The binder covers a patch of the Caulobacter YjbR protein made of several strands and their adjoining loops. Exposed valine, leucine and tryptophan side chains lie there among a number of arginines, a lysine and an aspartate.

Target sequence: MTREHIMTPDAFSSLATRLSPAVKSHRVLDTVQFRLGGRAFATLGWPEAGRAVVKLSLKDQAAALALSDAVSVDASRPRNSGLTLIRLERIDDDAMAYILTAAFSEAYAKAARSQPARGRAATLGVG

Starting sequence of the 88-residue minibinder: SALEKLALLVLEKARGRQESPEFMEDYRELEEAFLEFLRSRGKNPEEYRRAKRRLRRAILNLLVQYDFDFDFEEEFLELEEEEEEEEQ

Predicted complex (target, then binder):
Amino acid sequence: MTREHIMTPDAFSSLATRLSPAVKSHRVLDTVQFRLGGRAFATLGWPEAGRAVVKLSLKDQAAALALSDAVSVDASRPRNSGLTLIRLERIDDDAMAYILTAAFSEAYAKAARSQPARGRAATLGVG
Amino acid sequence: SALEKLALLVLEKARGRQESPEFMEDYRELEEAFLEFLRSRGKNPEEYRRAKRRLRRAILNLLVQYDFDFDFEEEFLELEEEEEEEEQ
């Protein structure tokens, strides 16, 4: 039996912030950004209320598109950006949690790549 | 204004970053939107609102797509409060 479910902005925020104590949220104009270090991996309220965008690797974007019909590609830059649009009214909690985890993991991986420098392991702000 | 201050902060943090052709296009759009916004003040309300929407979108487009190291917590709250007071 499939139950209809609507993701709320508060539920979205809870899922995003529970990924790690290192996740910070900030209100930016009409949106809320969820950041790991200097990387905003998810933005609630973009491009408009009731929607969100997450940054995914292209592999994870393809998986997200296959996972839910609430997921679409940013038509302005579909091939290179990894920007992945979500309609909150059409996505269930499990799909949203999976996608947010993938976005966080991509941000974590990118942060690791940007700090190779000292002959020591780079320090990441996870947990 | 608060929007002007935010635009200037983003432009300053983005200045000289040549991360990709896409970044440069987005940076140029923010510059153009900012100049349009500045020139729209004192003009008809429709032109001002259009310029304001363009500027807000250009700011978010950069902040959504790229990494910026701001301390958002205090300054953004104060800027939003100031803008609301001025409009009333």
């Amino acid at each position: 039996m499939t139950r209809e479910h609507i993701m709320t902005p508060d539920a979205f925020s809870s899922l995003a912030t529970r990924l790690s104590p290192a996740v910070k949220s900030h209100r930016v104009l009409d949106t809320v950004q969820f950041r790991l270090g200097g990387r905003a991996f998810a933005t609630l309220g973009w491009p408009e209320a009731g929607r969100a965008v997450v940054k995914l690797s292209l592999k994870d974007q393809a998986a997200a598109l296959a996972l839910s019909d609430a997921v679409s590609v940013d038509a302005s830059r579909p091939r290179n950006s990894g920007l992945t649009l979500i309609r909150l009214e059409r996505i269930d909690d499990d799909a949203m949690a999976y996608i947010l985890t993938a976005a966080f993991s991509e941000a974590y991986a990118k942060a690791a790549r940007s700090q190779p420098a000292r002959g020591r392991a780079a320090t990441l702000g996870v947990g | 204004s608060a929007l002007e201050k935010l635009a200037l902060l983003v432009l300053e943090k983005a200045r000289g970053r040549q991360e990709s052709p896409e970044f440069m296009e987005d940076y140029r759009e923010l510059e153009e939107a900012f100049l349009e916004f500045l020139r729209s003040r004192g003009k008809n309300p429709e032109e001002y609102r259009r310029a304001k929407r363009r500027l807000r979108r250009a700011i978010l487009n950069l902040l959504v797509q790229y990494d910026f190291d701001f301390d958002f917590e205090e300054e953004f709250l104060e800027l939003e409060e100031e803008e609301e007071e001025e409009e009333q």

All structures here are models, and every effect on binding is computed rather than measured.

The binder initially lays helix 3 across the target's Val28, Leu29 and Trp46. The following loop runs past the target's Arg35, Gly38 and Arg39, helix 4 meets its His26 and Arg27, and helix 2 reaches its Arg77. Replacements always refer to the binder, and each round is compared with the best design so far.

We begin with Leu63Pro/Asp67Glu. Leu63, in helix 3, makes a backbone hydrogen bond to the target's Gln33, while Asp67, in the loop, forms a salt bridge with the target's Arg39. Honestly, the mutant looks like a large step backward in the prediction. Glu67 keeps the bridge and adds one to the target's Lys110, but Pro63 loses the hydrogen bond, and neighbouring helix contacts disappear. Proline, which lacks a backbone NH, probably distorts the helix.

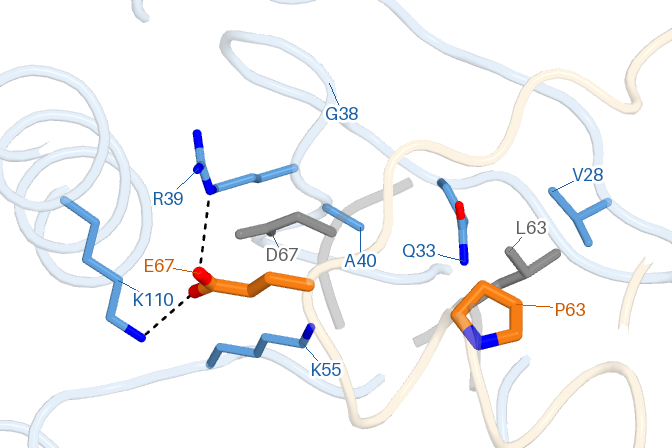
Leu63Pro/Asp67Glu near the target's Gln33, Arg39 and Lys110, with old side chains gray, new ones orange and target residues blue. The close-ups each come from a single predicted structure, whose polar contacts are dashed; the text counts only contacts that most of the models share.

Next comes Tyr66His/Glu73Asp. Tyr66, in the loop, only grazes the target's Lys55 and Arg77, and Glu73, in helix 4, rests against its His26. Following these replacements, the complex is predicted to be about equally stable. His66 gains a backbone hydrogen bond to the target's Lys55, while the shorter Asp73 makes no lasting contact. Neither original side chain seems essential.

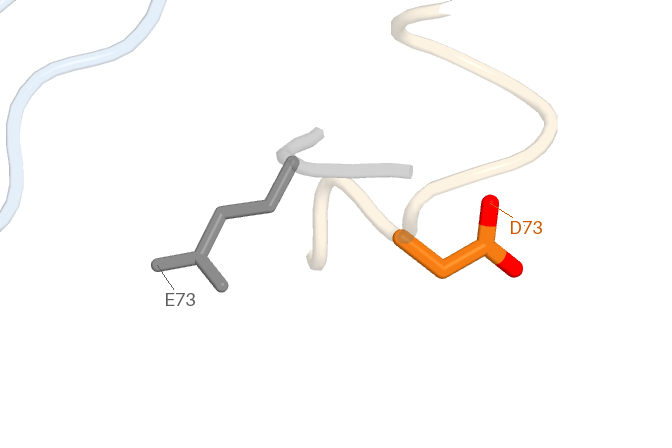
Glu73Asp, with the old binder overlaid on the new pose and no target residue near enough to draw.

In Arg56Phe/Asp69Glu, the helix 3 arginine being replaced lies against the target's Leu29 and pairs with its Asp30; the loop aspartate just brushes its Arg35. For this binder, the pair is predicted to hinder binding greatly. Glu69 finds a salt bridge with the target's Arg39, but Phe56 cannot pair with an acid, and the binder's Ile59 and Leu60 both leave the target's Leu29. The loosened helix packing may outweigh the new bridge.

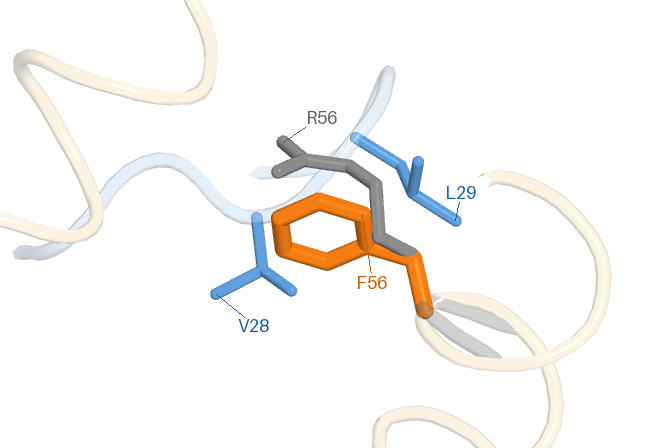
Arg56Phe beside the target's Val28 and Leu29, with the old binder overlaid on the new pose.

Leu6Lys/Ile59Lys changes residues in helices 1 and 3 that both contact the target's Leu29. The mutant looks like a major step backward in the model. No reliable pose emerges, so there are no new contacts to read. Putting two charges around a hydrophobic side chain is plausibly costly, and it could also disturb the binder's own fold.

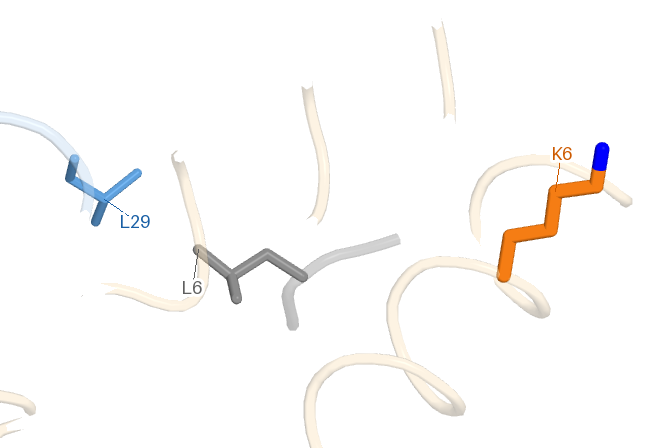
Leu6Lys near the target's Leu29, with the variant overlaid on the earlier pose.

Asp26Gly/Asp67Ser replaces two salt-bridge partners: Asp26, in helix 2, pairs with the target's Arg77, and Asp67 with its Arg39. Afterward, the modelled complex is less stable. Gly26 has no steady contact, and Ser67 hardly reaches the target. A new hydrogen bond from the binder's Asn61 to the target's Arg77 apparently cannot make up for two missing charge pairs.

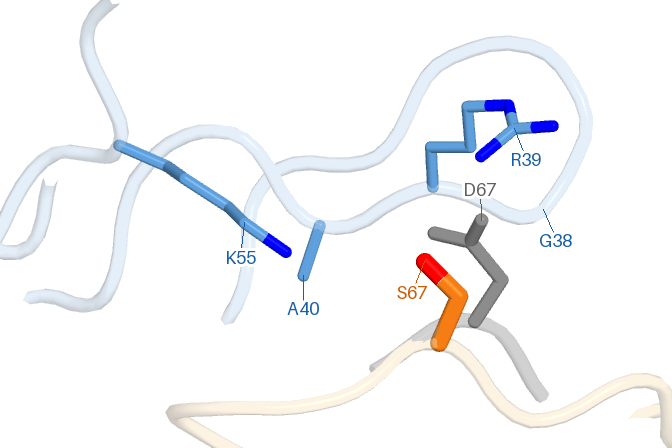
Asp67Ser beside the target's Gly38, Arg39, Ala40 and Lys55.

Now take Leu60Tyr/Glu80Leu. Leu60, in helix 3, nestles among the target's Val28, Leu29, Thr31 and Trp46, while Glu80, in helix 4, bridges to its Arg27. These replacements are expected to hinder binding severely. The binder shifts, Tyr60 retains only the target's Val28, and Leu80 loses touch. A rigid ring may fit this site poorly, although the second replacement could share the blame.

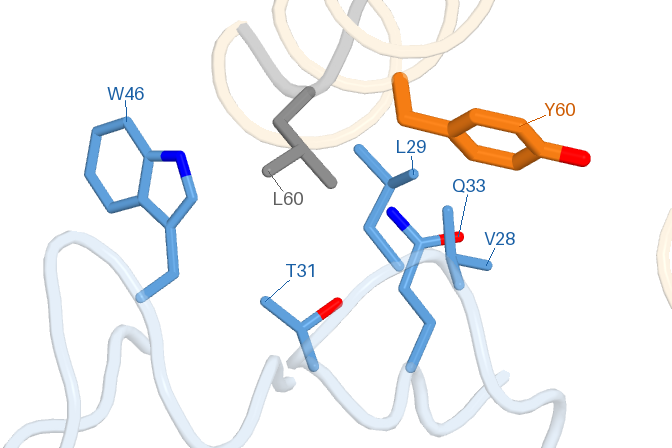
Leu60Tyr among the target's Val28, Leu29, Thr31, Gln33 and Trp46.

Glu73Ile/Glu80Asp alters the helix 4 residues that meet the target's His26 and Arg27, respectively. Honestly, the prediction looks like a wash. Ile73 still lies against that histidine, and Asp80 trades its salt bridge for packing and a hydrogen bond to the backbone of the target's Leu29. The bridge therefore seems dispensable, at least when other contacts replace it.

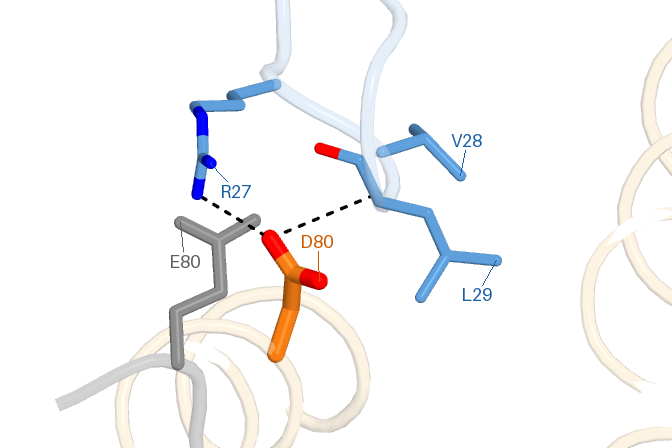
Glu80Asp beside the target's Arg27, Val28 and Leu29.

Asp67Thr/Phe68Lys falls in the loop, where Asp67 pairs with the target's Arg39 and Phe68 makes backbone hydrogen bonds with its Arg35 and Gly38. Following the change, the computed complex is far less stable. Thr67 touches the target's Ala40, Lys68 lies against its Arg39, and both the bridge and those hydrogen bonds vanish. The loop has gone from offering this arginine an acid to offering it a like charge, a likely penalty.

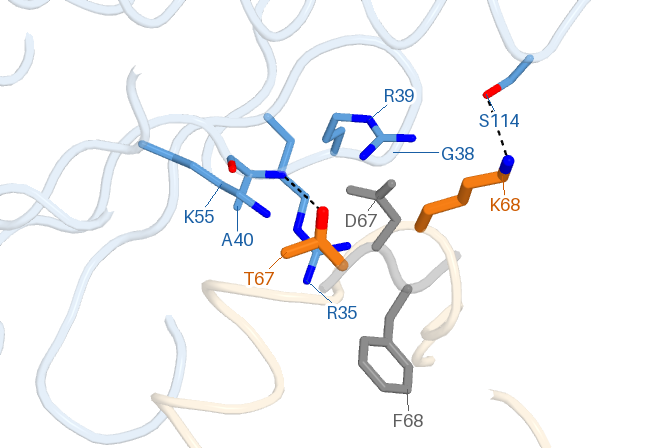
Asp67Thr/Phe68Lys near the target's Arg35, Gly38, Arg39 and Ala40.

With Leu60Arg/Phe76Tyr we return to the leucine seated among the target's Val28, Leu29, Thr31 and Trp46, and also change a helix 4 ring touching its Val28. For this binder, the pair is predicted to help binding, and it becomes the best design so far. Arg60 keeps the target's Thr31 and Trp46, bridges to its Asp30 and hydrogen-bonds to its Pro47 backbone. Tyr76 spreads over the target's Arg27 to Leu29, and the binder's Glu25 now pairs with the target's Arg77. Arginine's long stem can pack while its tip reaches polar partners, but either replacement could be responsible.

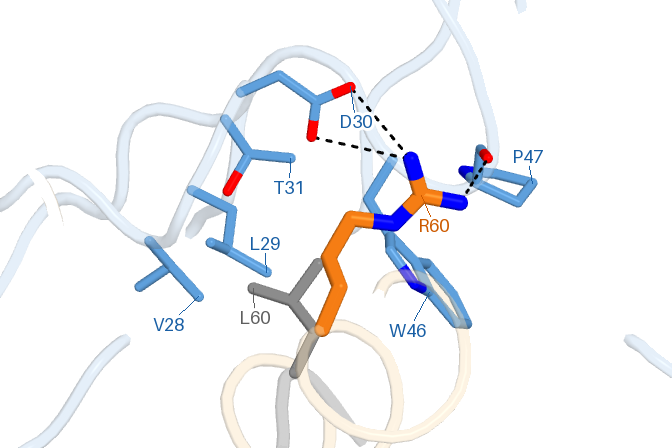
Leu60Arg among the target's Asp30, Thr31, Trp46 and Pro47.

On this new background we try Glu25Tyr/Asp67Asn. Glu25, in helix 2, bridges to the target's Arg77, and Asp67 now bridges to its Lys55. The mutant looks like a big step backward, with the model unable to place it confidently. Asparagine preserves aspartate's shape without its charge, and tyrosine is also neutral, so lost attraction to the basic surface is a reasonable guess.

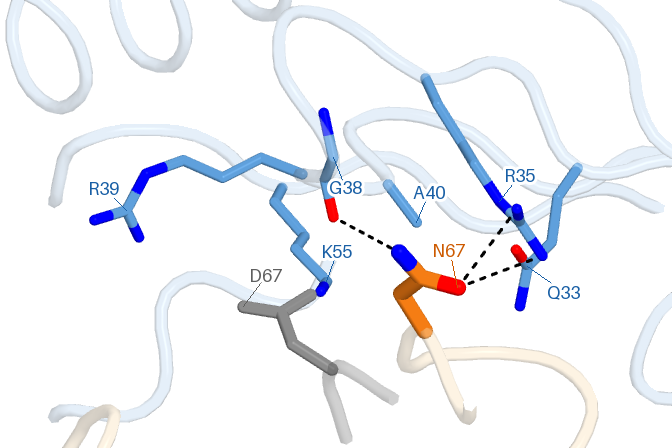
Asp67Asn near the target's Arg35, Arg39 and Lys55.

In Glu22Lys/Phe68Met, Glu22 of helix 2 starts against the target's Pro78, and Phe68 has a backbone hydrogen bond to its Arg35. The resulting complex is predicted to be much less stable. The pose moves, Lys22 only skims the target's Ser76 and Arg77, and Met68 makes no steady contact. Glu25 also loses its bridge, suggesting that a positive charge may push helix 2 away from that arginine.

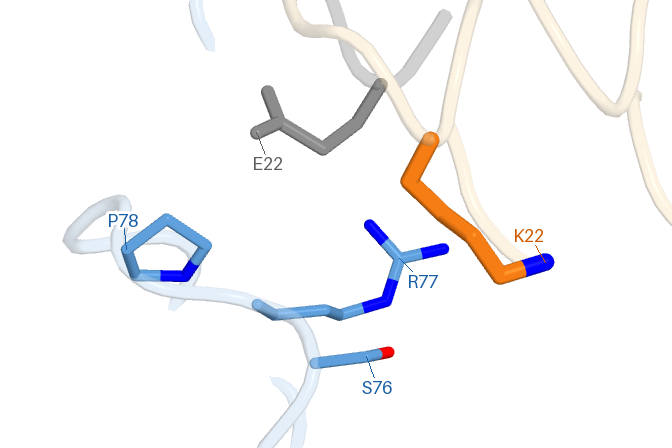
Glu22Lys beside the target's Ser76, Arg77 and Pro78.

Glu22Arg/Glu80Asp changes the same neighbour of the target's Pro78, along with the glutamate paired with its Arg27. Together they hinder predicted binding sharply. Arg22 sits close to the target's like-charged Arg77, the Glu25 bridge breaks again, and Asp80 scarcely reaches its partner. Because Glu80Asp was tolerated earlier, albeit on another background, repulsion at position 22 is the likelier cause.

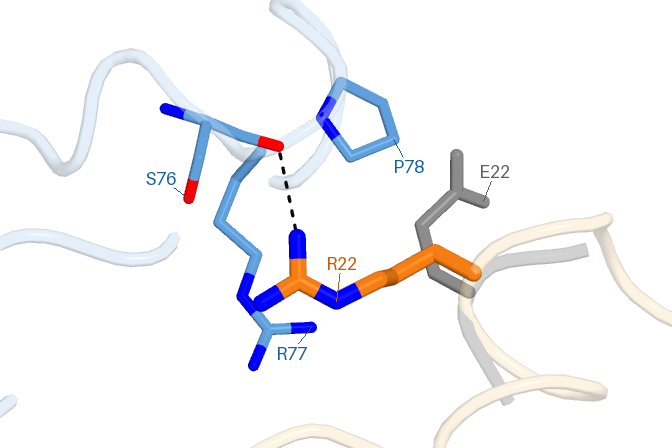
Glu22Arg beside the target's Ser76, Arg77 and Pro78.

Consider Arg56Lys/Glu80Lys. At this stage Arg56 only brushes the target's Leu29 and Asp30, while Glu80 bridges to its Arg27. Honestly, this mutant looks like a substantial step backward in the calculation. Neither lysine holds a contact, and the binder's Glu25 loses its bridge. Reversing a charge opposite an arginine seems more consequential than exchanging one base for another, though the two are not tested separately.

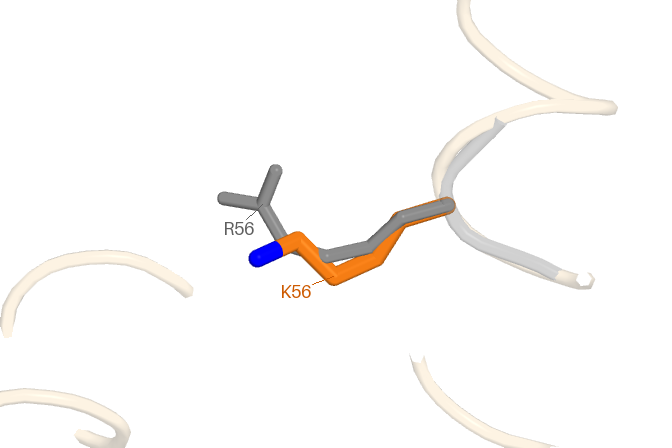
Arg56Lys, with the old binder overlaid on the new pose and no target residue within drawing range.

Asp67His/Glu73Ile replaces the loop's partner for the target's Lys55 and a glutamate that currently has no steady contact. Following these replacements, the complex is predicted to be far less stable, and no dependable pose is found. Glu73Ile was harmless in an earlier pairing, so suspicion falls on losing the acid at position 67.

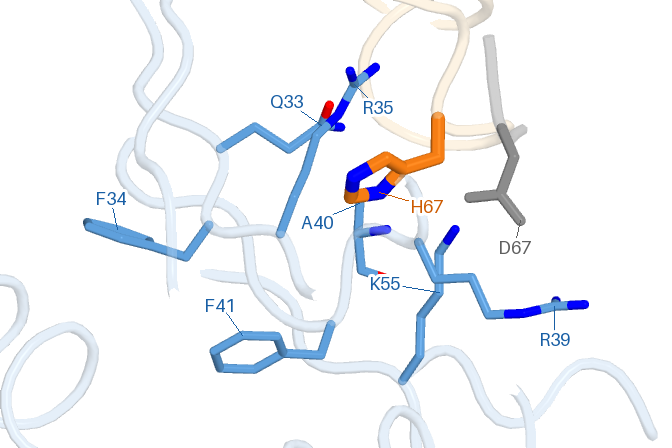
Asp67His near the target's Arg35, Arg39 and Lys55, with the variant overlaid on the earlier pose.

Asp71Glu/Glu73Phe lies in helix 4, where Asp71 touches the target's His26 and Glu73 has no regular partner. For this binder, the pair helps predicted binding, and both replacements are carried forward. Yet neither new side chain holds a contact with the target. Elsewhere, the binder's Glu22 engages the target's Arg77 and its Phe70 reaches the target's Gln33, while its Tyr76 loses some packing. The effect may be indirect; the contacts do not clearly explain it.

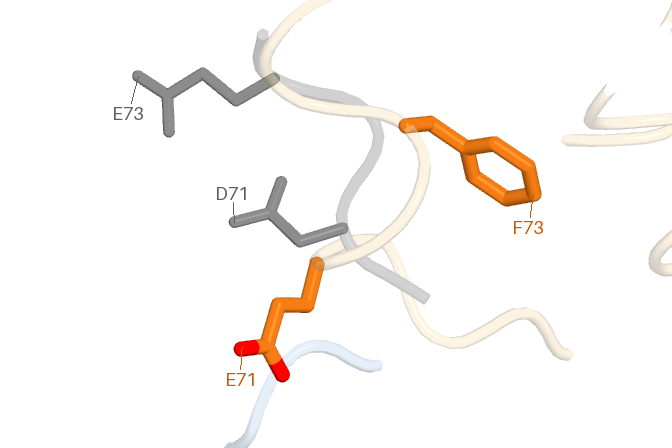
Asp71Glu/Glu73Phe, with the old binder overlaid on the new pose and no target residue close enough to show.

We turn to Gln65Lys/Glu80Arg. Gln65, at the end of helix 3, lies against the target's Trp46 and Leu83 and hydrogen-bonds to its Arg79; Glu80 now rests on its Leu29. The modelled mutant looks like a large step backward. Lys65 keeps the packing but brings a positive charge near the target's Arg77, and Arg80 makes no stable contact. The binder's Glu81 also loses a bridge to the target's Arg27. Charge repulsion at either end could account for this.

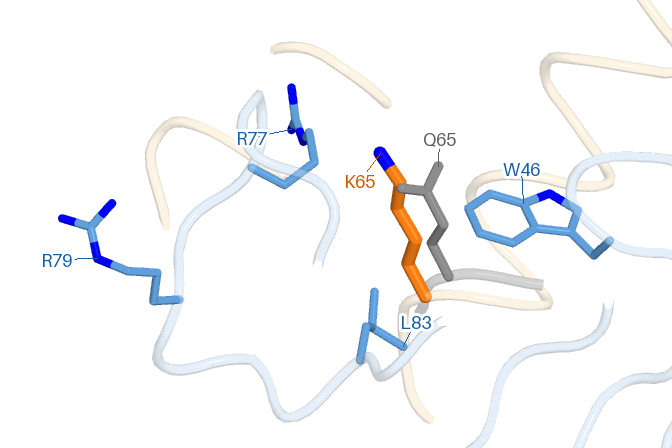
Gln65Lys among the target's Trp46, Arg77, Arg79 and Leu83.

Arg60Glu/Tyr66Trp reverses the charge paired with the target's Asp30 and enlarges a ring that barely meets its Lys55 and Arg77. After both changes, the computed complex is about as stable as before. Glu60 packs against the target's Leu29, Thr31 and Trp46 and hydrogen-bonds to the backbone of Asp30, despite their like charges. Trp66 touches the target's Arg79. The binder's Arg56 takes over the bridge to Asp30, which may explain why the reversal is tolerated.

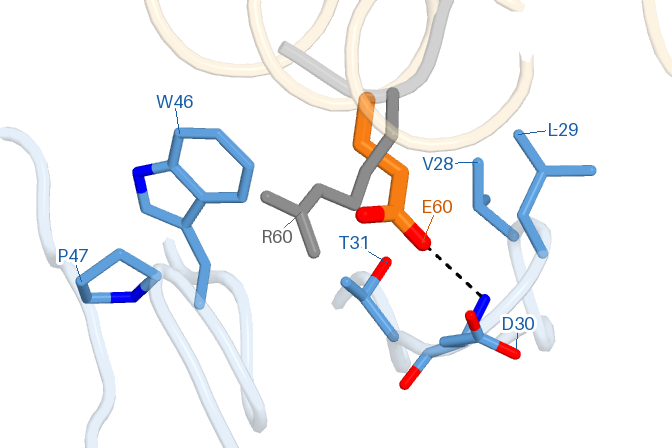
Arg60Glu among the target's Leu29, Asp30, Thr31 and Trp46.

Arg60Leu/Phe70Met restores the original leucine in place of the arginine contacting the target's Asp30, Thr31, Trp46 and Pro47. It also replaces Phe70, at the start of helix 4, which lies on the target's Gln33 and Arg35. These replacements are predicted to help binding, and both are kept. Leu60 covers the target's Val28, Leu29 and Thr31. Met70 retains the ring's partners and adds the target's Val28 and a backbone hydrogen bond with its Gly38. The binder's Arg56 and Asp67 regain their original bridges. Flexible methionine may let the loop settle, though its contribution cannot be separated from leucine's.

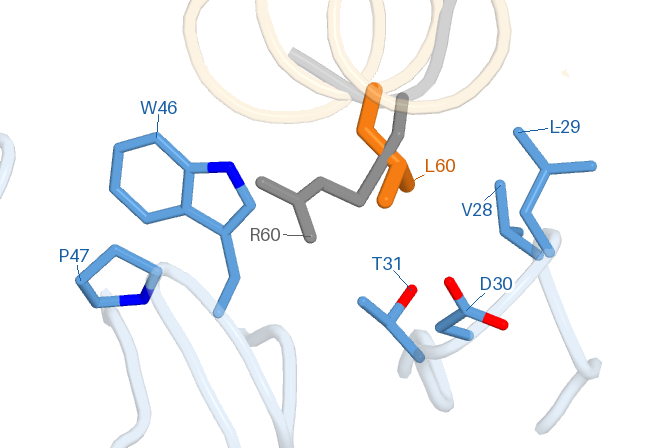
Arg60Leu among the target's Val28, Leu29, Asp30 and Thr31.

This is the best design overall, differing from the start by Phe70Met/Asp71Glu/Glu73Phe/Phe76Tyr. Its interface is modelled with confidence, and its predicted binding is far better than the starting design's.

Final sequence: SALEKLALLVLEKARGRQESPEFMEDYRELEEAFLEFLRSRGKNPEEYRRAKRRLRRAILNLLVQYDFDMEFFEEYLELEEEEEEEEQ

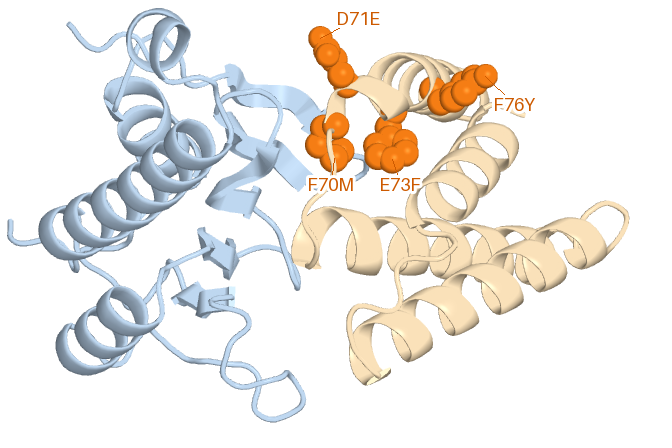
The final complex, with the target pale blue, the binder pale orange and side chains that differ from the start as orange spheres.

What does this target want? Since replacements always came in pairs, preferences at single positions remain inferences. The predictions favor a largely nonpolar centre: the binder's Ile59, Leu60, Met70 and Leu77 around the target's Val28 and Leu29, with Val64 and a neutral Gln65 against its Trp46. Position 60 accommodates leucine, arginine or glutamate, all without rings, whereas the tyrosine variant fares badly.

Around that centre, the predictions favor complementary charges. The binder does best with acids in helix 2, at positions 22, 25 and 26, near the target's Arg77, and with Arg56 available to the target's Asp30. Asp67 should stay within reach of the target's Arg39 or Lys55, since every variant replacing it does worse, as do both that replace its neighbour Phe68. Positions 66 and 73 are more forgiving. The models argue against proline within helix 3, lysines at the hydrophobic positions 6 and 59, and positive charges at 22, 65, 68 or 80, where the binder approaches the target's arginines.